Interviewer: How does the starting design sit on its target, an anti-sigma factor antagonist from Sporomusaceae?

The target sequence is: MKNQEFQVAGSQVIVHLAGDLQGELVAEIRETLLDYIEKGYYNFTLNFSKVTGINSTGLGTLVNIQKRALQNGGNIVLTELQGLAKTAFERTRLTKAFPILQDSDSDRDCHDCIS

The 74-residue minibinder starts as: SFDESRFRVIPFVEDGIKYLKILYFDENGEILGRMIVRSDEEPISPSDTRLRAEVLMHAAEPDEDGEPFELTLN

Modelled complex:
Amino acid sequence: MKNQEFQVAGSQVIVHLAGDLQGELVAEIRETLLDYIEKGYYNFTLNFSKVTGINSTGLGTLVNIQKRALQNGGNIVLTELQGLAKTAFERTRLTKAFPILQDSDSDRDCHDCIS
Amino acid sequence: SFDESRFRVIPFVEDGIKYLKILYFDENGEILGRMIVRSDEEPISPSDTRLRAEVLMHAAEPDEDGEPFELTLN
Repeated sequence: MKNQEFQVAGSQVIVHLAGDLQGELVAEIRETLLDYIEKGYYNFTLNFSKVTGINSTGLGTLVNIQKRALQNGGNIVLTELQGLAKTAFERTRLTKAFPILQDSDSDRDCHDCIS
Repeated sequence: SFDESRFRVIPFVEDGIKYLKILYFDENGEILGRMIVRSDEEPISPSDTRLRAEVLMHAAEPDEDGEPFELTLN
């Protein structure tokens, strides 16, 4: 999986995503995240600092994984959302489906939007 | 590939707030997923509606209990 970095920190998985999130890259990210969930990791931080774009496949995949994380009592938090990726999340209002890390507010924002 | 015939977009109002309900269907006409988006704070263009439908298509997957995927974006 090209240029994506995964780090385990206690019970959390920190993922530094990179590049244009579409096609085969999204499929590989999906399989890796599902493998972590199978191993009992339900809390993820996805860092977007190196992400240059995301399409509907990427967005839909992240929503699906967030549903699975929430079903297991976990959560996916987004950090450093910027550029075209930020615009894509805003146009779809999917910023409301994930907590976005800010100075005073780091968890629990999305639990009511996915049932 | 995206198939427009498998989607329905239904505007509705609840408690004075405007929403769009987007439904995604399997080939047998059963609902696989549903997205509800509040539509009165910012205009939702046809291209934004299509993008949401595509997201719903990729987010929805069948589960064993037969419950459709549901997402509400207030």

Designer: Its first helix lies against target residues S56 to N64 and R91 to R93, while its fourth strand adds contacts through F69, L71 and L73. Every structure here, like every gain, loss or tie, is a computational estimate rather than a measurement. Each change is made on the baseline, the best design so far.

Interviewer: True or false: the E70→Q design binds less tightly than the baseline.

Designer: True, it is predicted to bind less tightly. This strand position keeps its backbone pairing with target S115 and even adds a hydrogen bond there, so the contacts don't explain the decline.

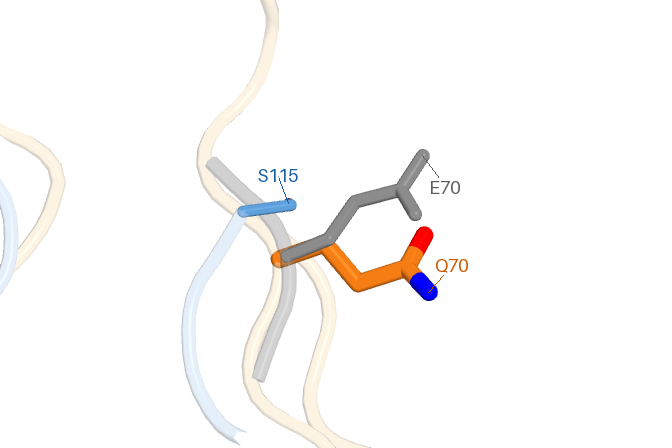
E70→Q beside target S115, with the old side chain gray, the new one orange and target residues blue. Dashes in these pictures mark polar contacts in a single prediction; the text counts only contacts that most of the models share.

Interviewer: Is P62→L going to bind worse?

Designer: No, better in the prediction, and it becomes the baseline. Proline has no steady contact from this helix position, whereas leucine rests against target R30, T61 and N64. It probably helps by covering their nonpolar portions.

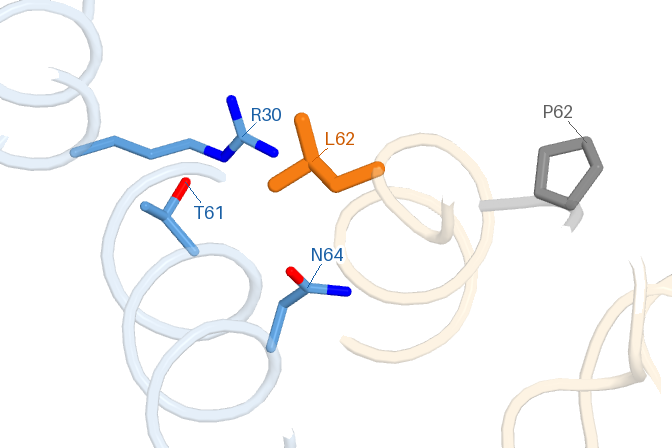
P62→L with target R30, T61 and N64, the old binder overlaid on the new pose.

Interviewer: Is binding lost with F69→K?

Designer: Yes, predicted binding falls sharply. Phenylalanine lies against target V63, N64 and K67; with lysine, the binder cannot be placed reliably. A positive charge likely suits neither the hydrophobic valine nor the target's own lysine.

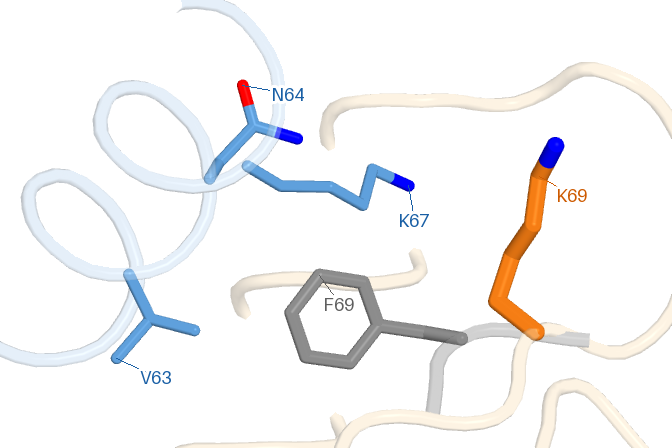
F69→K near target V63, N64 and K67.

Interviewer: Does E54→L make the binder less effective?

Designer: No, it is expected to be about equally effective, so the baseline stays. Glutamate's hydrogen bond to target S56 gives way to a glancing contact, suggesting that bond is dispensable.

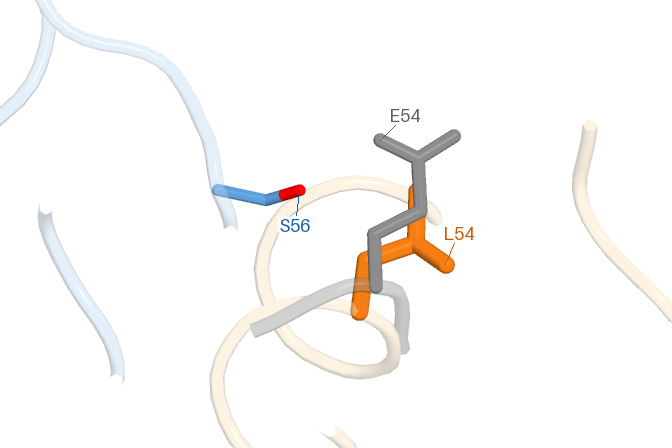
E54→L beside target S56.

Interviewer: Would it bind better or worse after L62→H?

Designer: Worse, as modelled. Histidine touches and hydrogen-bonds to target R30, and a backbone bond to target R68 appears, but leucine's packing against target T61 and N64 disappears. The polar contacts seem a poor exchange.

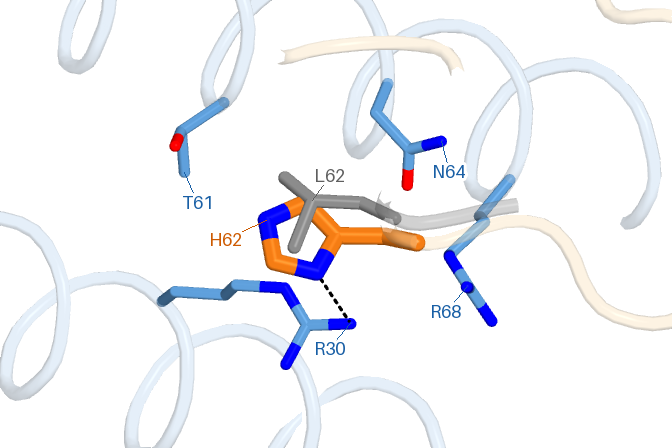
L62→H among target R30, T61, N64 and R68.

Interviewer: Does V55→L favor binding or disfavor it?

Designer: Neither, by the prediction, so valine stays. In the helix, valine touches target S56 and L59; leucine leaves S56 and reaches target T92 and L94. Binder L51 meanwhile loses its packing with target R91, so gains and losses may cancel.

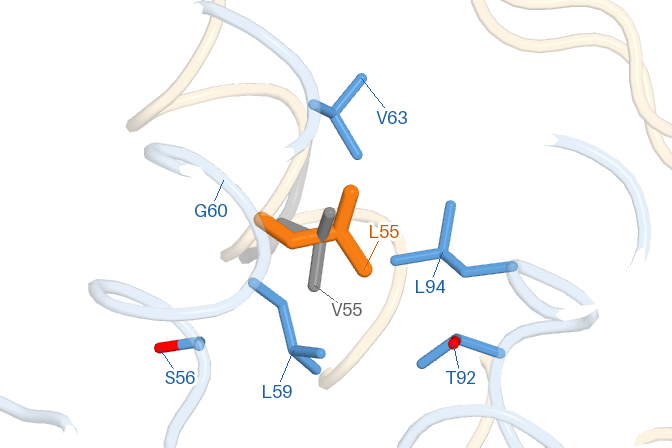
V55→L with target S56, L59, T92 and L94.

Interviewer: True or false: D63→E/L73→Y binds less tightly than the baseline.

Designer: True, computed binding is weaker. Binder loop position 63 trades a salt bridge with target K67 for a hydrogen bond to target N64. Tyrosine at 73 bonds to the backbone of target T92 but loses leucine's contact with target A97. Either change could be responsible.

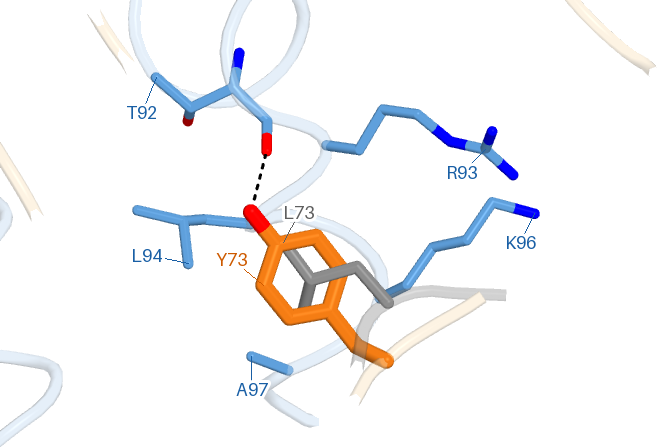
L73→Y with target T92, R93, L94, K96 and A97.

Interviewer: Is A59→E going to bind worse?

Designer: Yes, far worse in the model. Alanine sits against target G60, where the lack of a side chain lets the helices approach closely. Glutamate adds contacts with target V63 and N64, but binder F69, L71 and L73 all lose some packing. A large, charged group here probably disturbs the neighboring strand's fit.

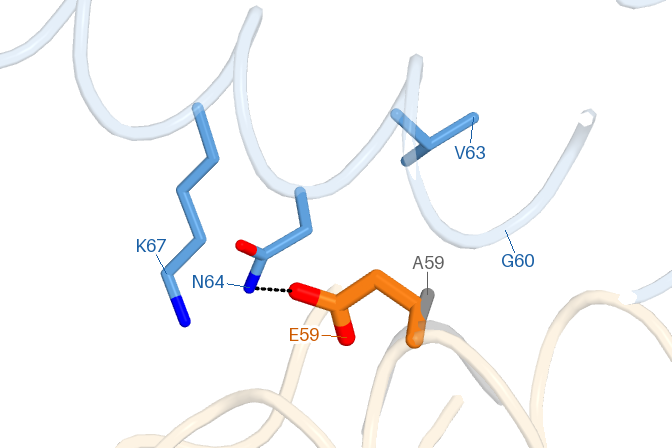
A59→E facing target G60, V63, N64 and K67.

Interviewer: Is binding lost with E41→Q?

Designer: No, it is predicted to be preserved, and the baseline stands. This loop position gives up its salt bridge to target R93, but binder E42 forms one instead, which may compensate.

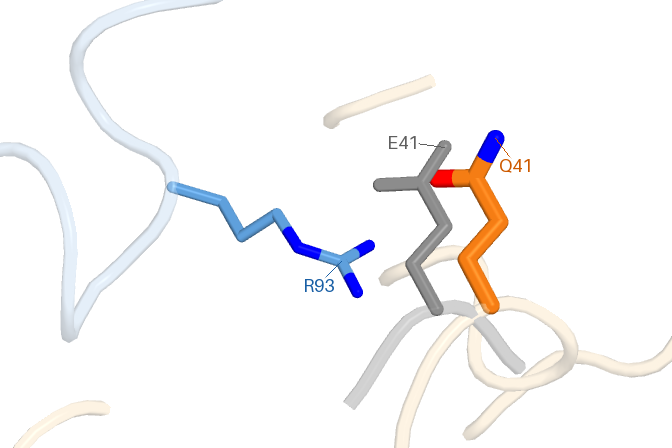
E41→Q near target R93.

Interviewer: Does L62→F make the binder less effective?

Designer: Yes, predicted binding drops. Phenylalanine touches the same target residues as leucine, R30, T61 and N64, and gains a backbone bond to target R68. However, binder D48, F69 and L73 lose some packing, so the ring may be too bulky for the rest to settle.

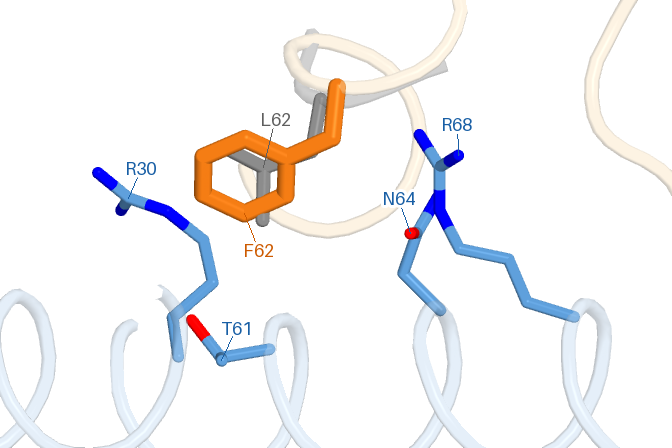
L62→F among target R30, T61, N64 and R68.

Interviewer: Would it bind better or worse after A59→N/N74→Q?

Designer: Much worse, the prediction says, and no dependable bound arrangement emerges. In the baseline, binder A59 nestles against target G60, while terminal N74 only brushes target R93 and K96. Crowding at 59 would fit the glutamate result, though these two changes aren't separated.

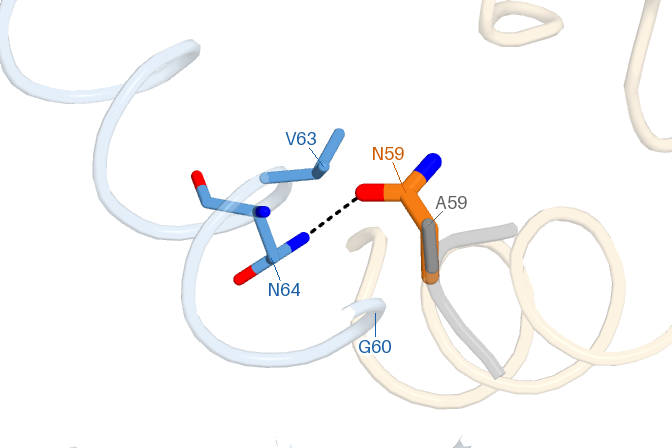
A59→N facing target G60, V63 and N64.

Interviewer: Does V55→I favor binding or disfavor it?

Designer: Neither, as computed, so valine remains. Isoleucine keeps contact with target S56 and L59 and adds T92 and L94, while binder D48 loses packing against target R91. As with leucine, extra reach brings no evident benefit.

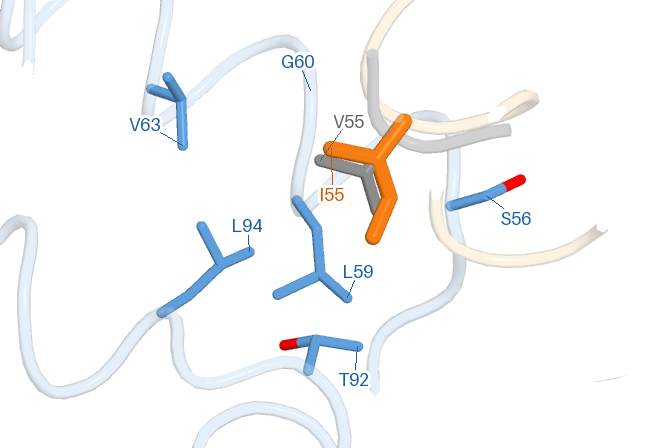
V55→I with target S56, L59, T92 and L94.

Interviewer: True or false: H58→N/D63→N binds less tightly than the baseline.

Designer: False; it is predicted to bind more tightly, and both changes carry forward. Histidine at 58 hydrogen-bonds to target T57. Asparagine still touches that threonine but bonds to both the backbone and side chain of target S56. Binder position 63 loses its salt bridge to target K67 and now only grazes the surface. The compact amide at 58 may suit this polar patch, but neither change can take the credit alone.

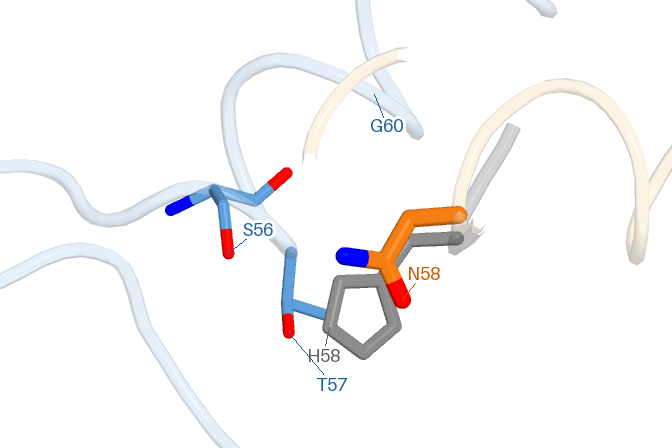
H58→N with target S56, T57 and G60.

Interviewer: Is V37→P going to bind worse?

Designer: Yes, far worse by prediction. Valine, in the binder's third strand, leans on target R93; proline makes no lasting contact. Proline also lacks the backbone NH used in strand pairing, so it may disrupt the binder's fold.

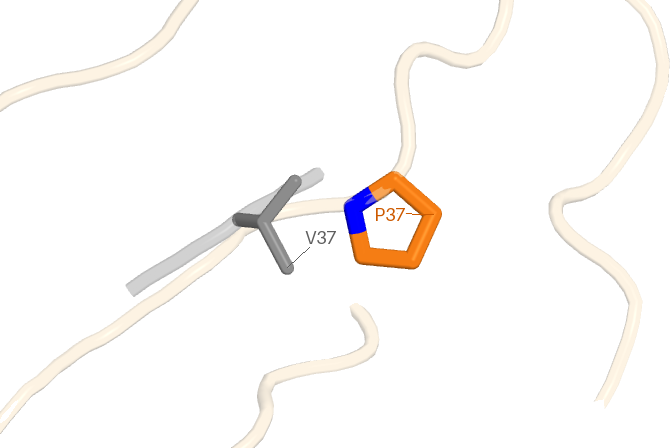
V37→P, the old binder overlaid on the new pose, with no target residue close enough to draw.

Interviewer: Is binding lost with L51→A/F69→I?

Designer: Yes, modelled binding declines. Binder L51 lies against target R91 and T92, and binder F69 against target V63, N64 and K67. Both smaller replacements hardly reach those partners. Lost packing is the likely cause, though each one's share is unknown.

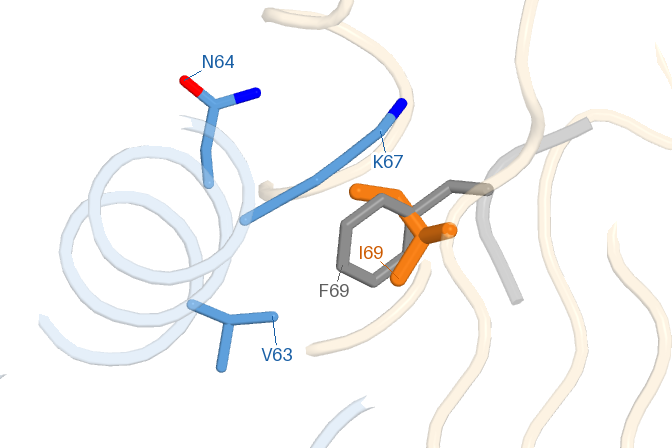
F69→I near target V63, N64 and K67.

Interviewer: Does R52→M make the binder less effective?

Designer: No, it is expected to be more effective, and becomes the baseline. Arginine hydrogen-bonds to the backbone of target R91, but in several designs its charge sits near the equally positive target R93. Methionine gives up that bond, keeps contact with target T92 and settles against R93, plausibly replacing repulsion with packing. Binder P43 also gains a backbone bond to that arginine, while binder E41 moves its salt bridge to target K96.

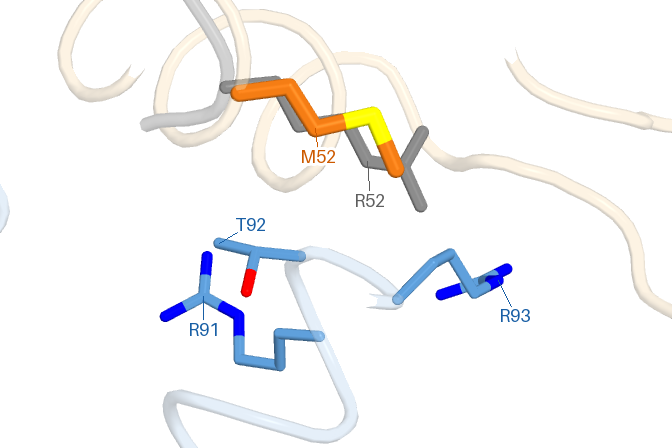
R52→M with target R91, T92 and R93.

Interviewer: Which design is best overall?

Designer: The one carrying R52→M/H58→N/P62→L/D63→N. It is predicted to bind far better than the start, with a confidently modelled interface.

Its sequence is: SFDESRFRVIPFVEDGIKYLKILYFDENGEILGRMIVRSDEEPISPSDTRLMAEVLMNAAELNEDGEPFELTLN

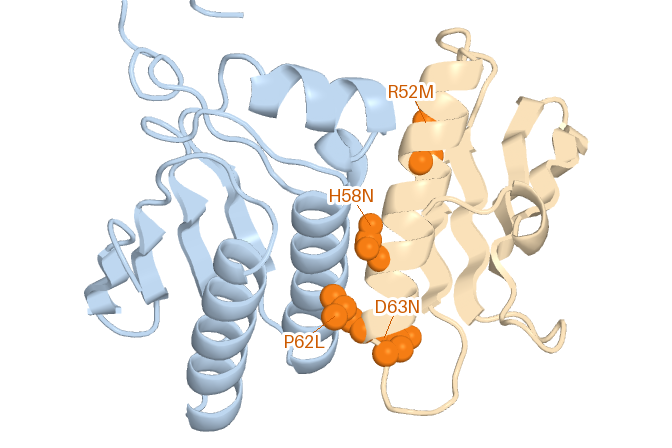
The final complex, target pale blue and binder pale orange, with side chains that differ from the start as orange spheres.

Interviewer: So what does this target want from a binder?

Designer: The predictions favor a closely fitting helix backed by a hydrophobic strand. Along the binder's helix, that means leucine at 51 and uncharged methionine at 52 against target R91 to R93, a branched hydrophobic residue at 55, and little alanine at 59 opposite target G60. Leucine suits 62 better than proline, histidine or phenylalanine. Asparagine at 58, bonding to target S56, is favored together with asparagine at 63. On the strand, they favor keeping phenylalanine at 69 over target V63 and probably leucine at 73, although 51 and 73 are only changed in pairs.

They tolerate losing the polar contacts of binder E41 or E54. They argue against bulk at 59, positive charge at 52 or 69, glutamine at 70 and proline at 37. An added contact seems worth little if it costs packing elsewhere.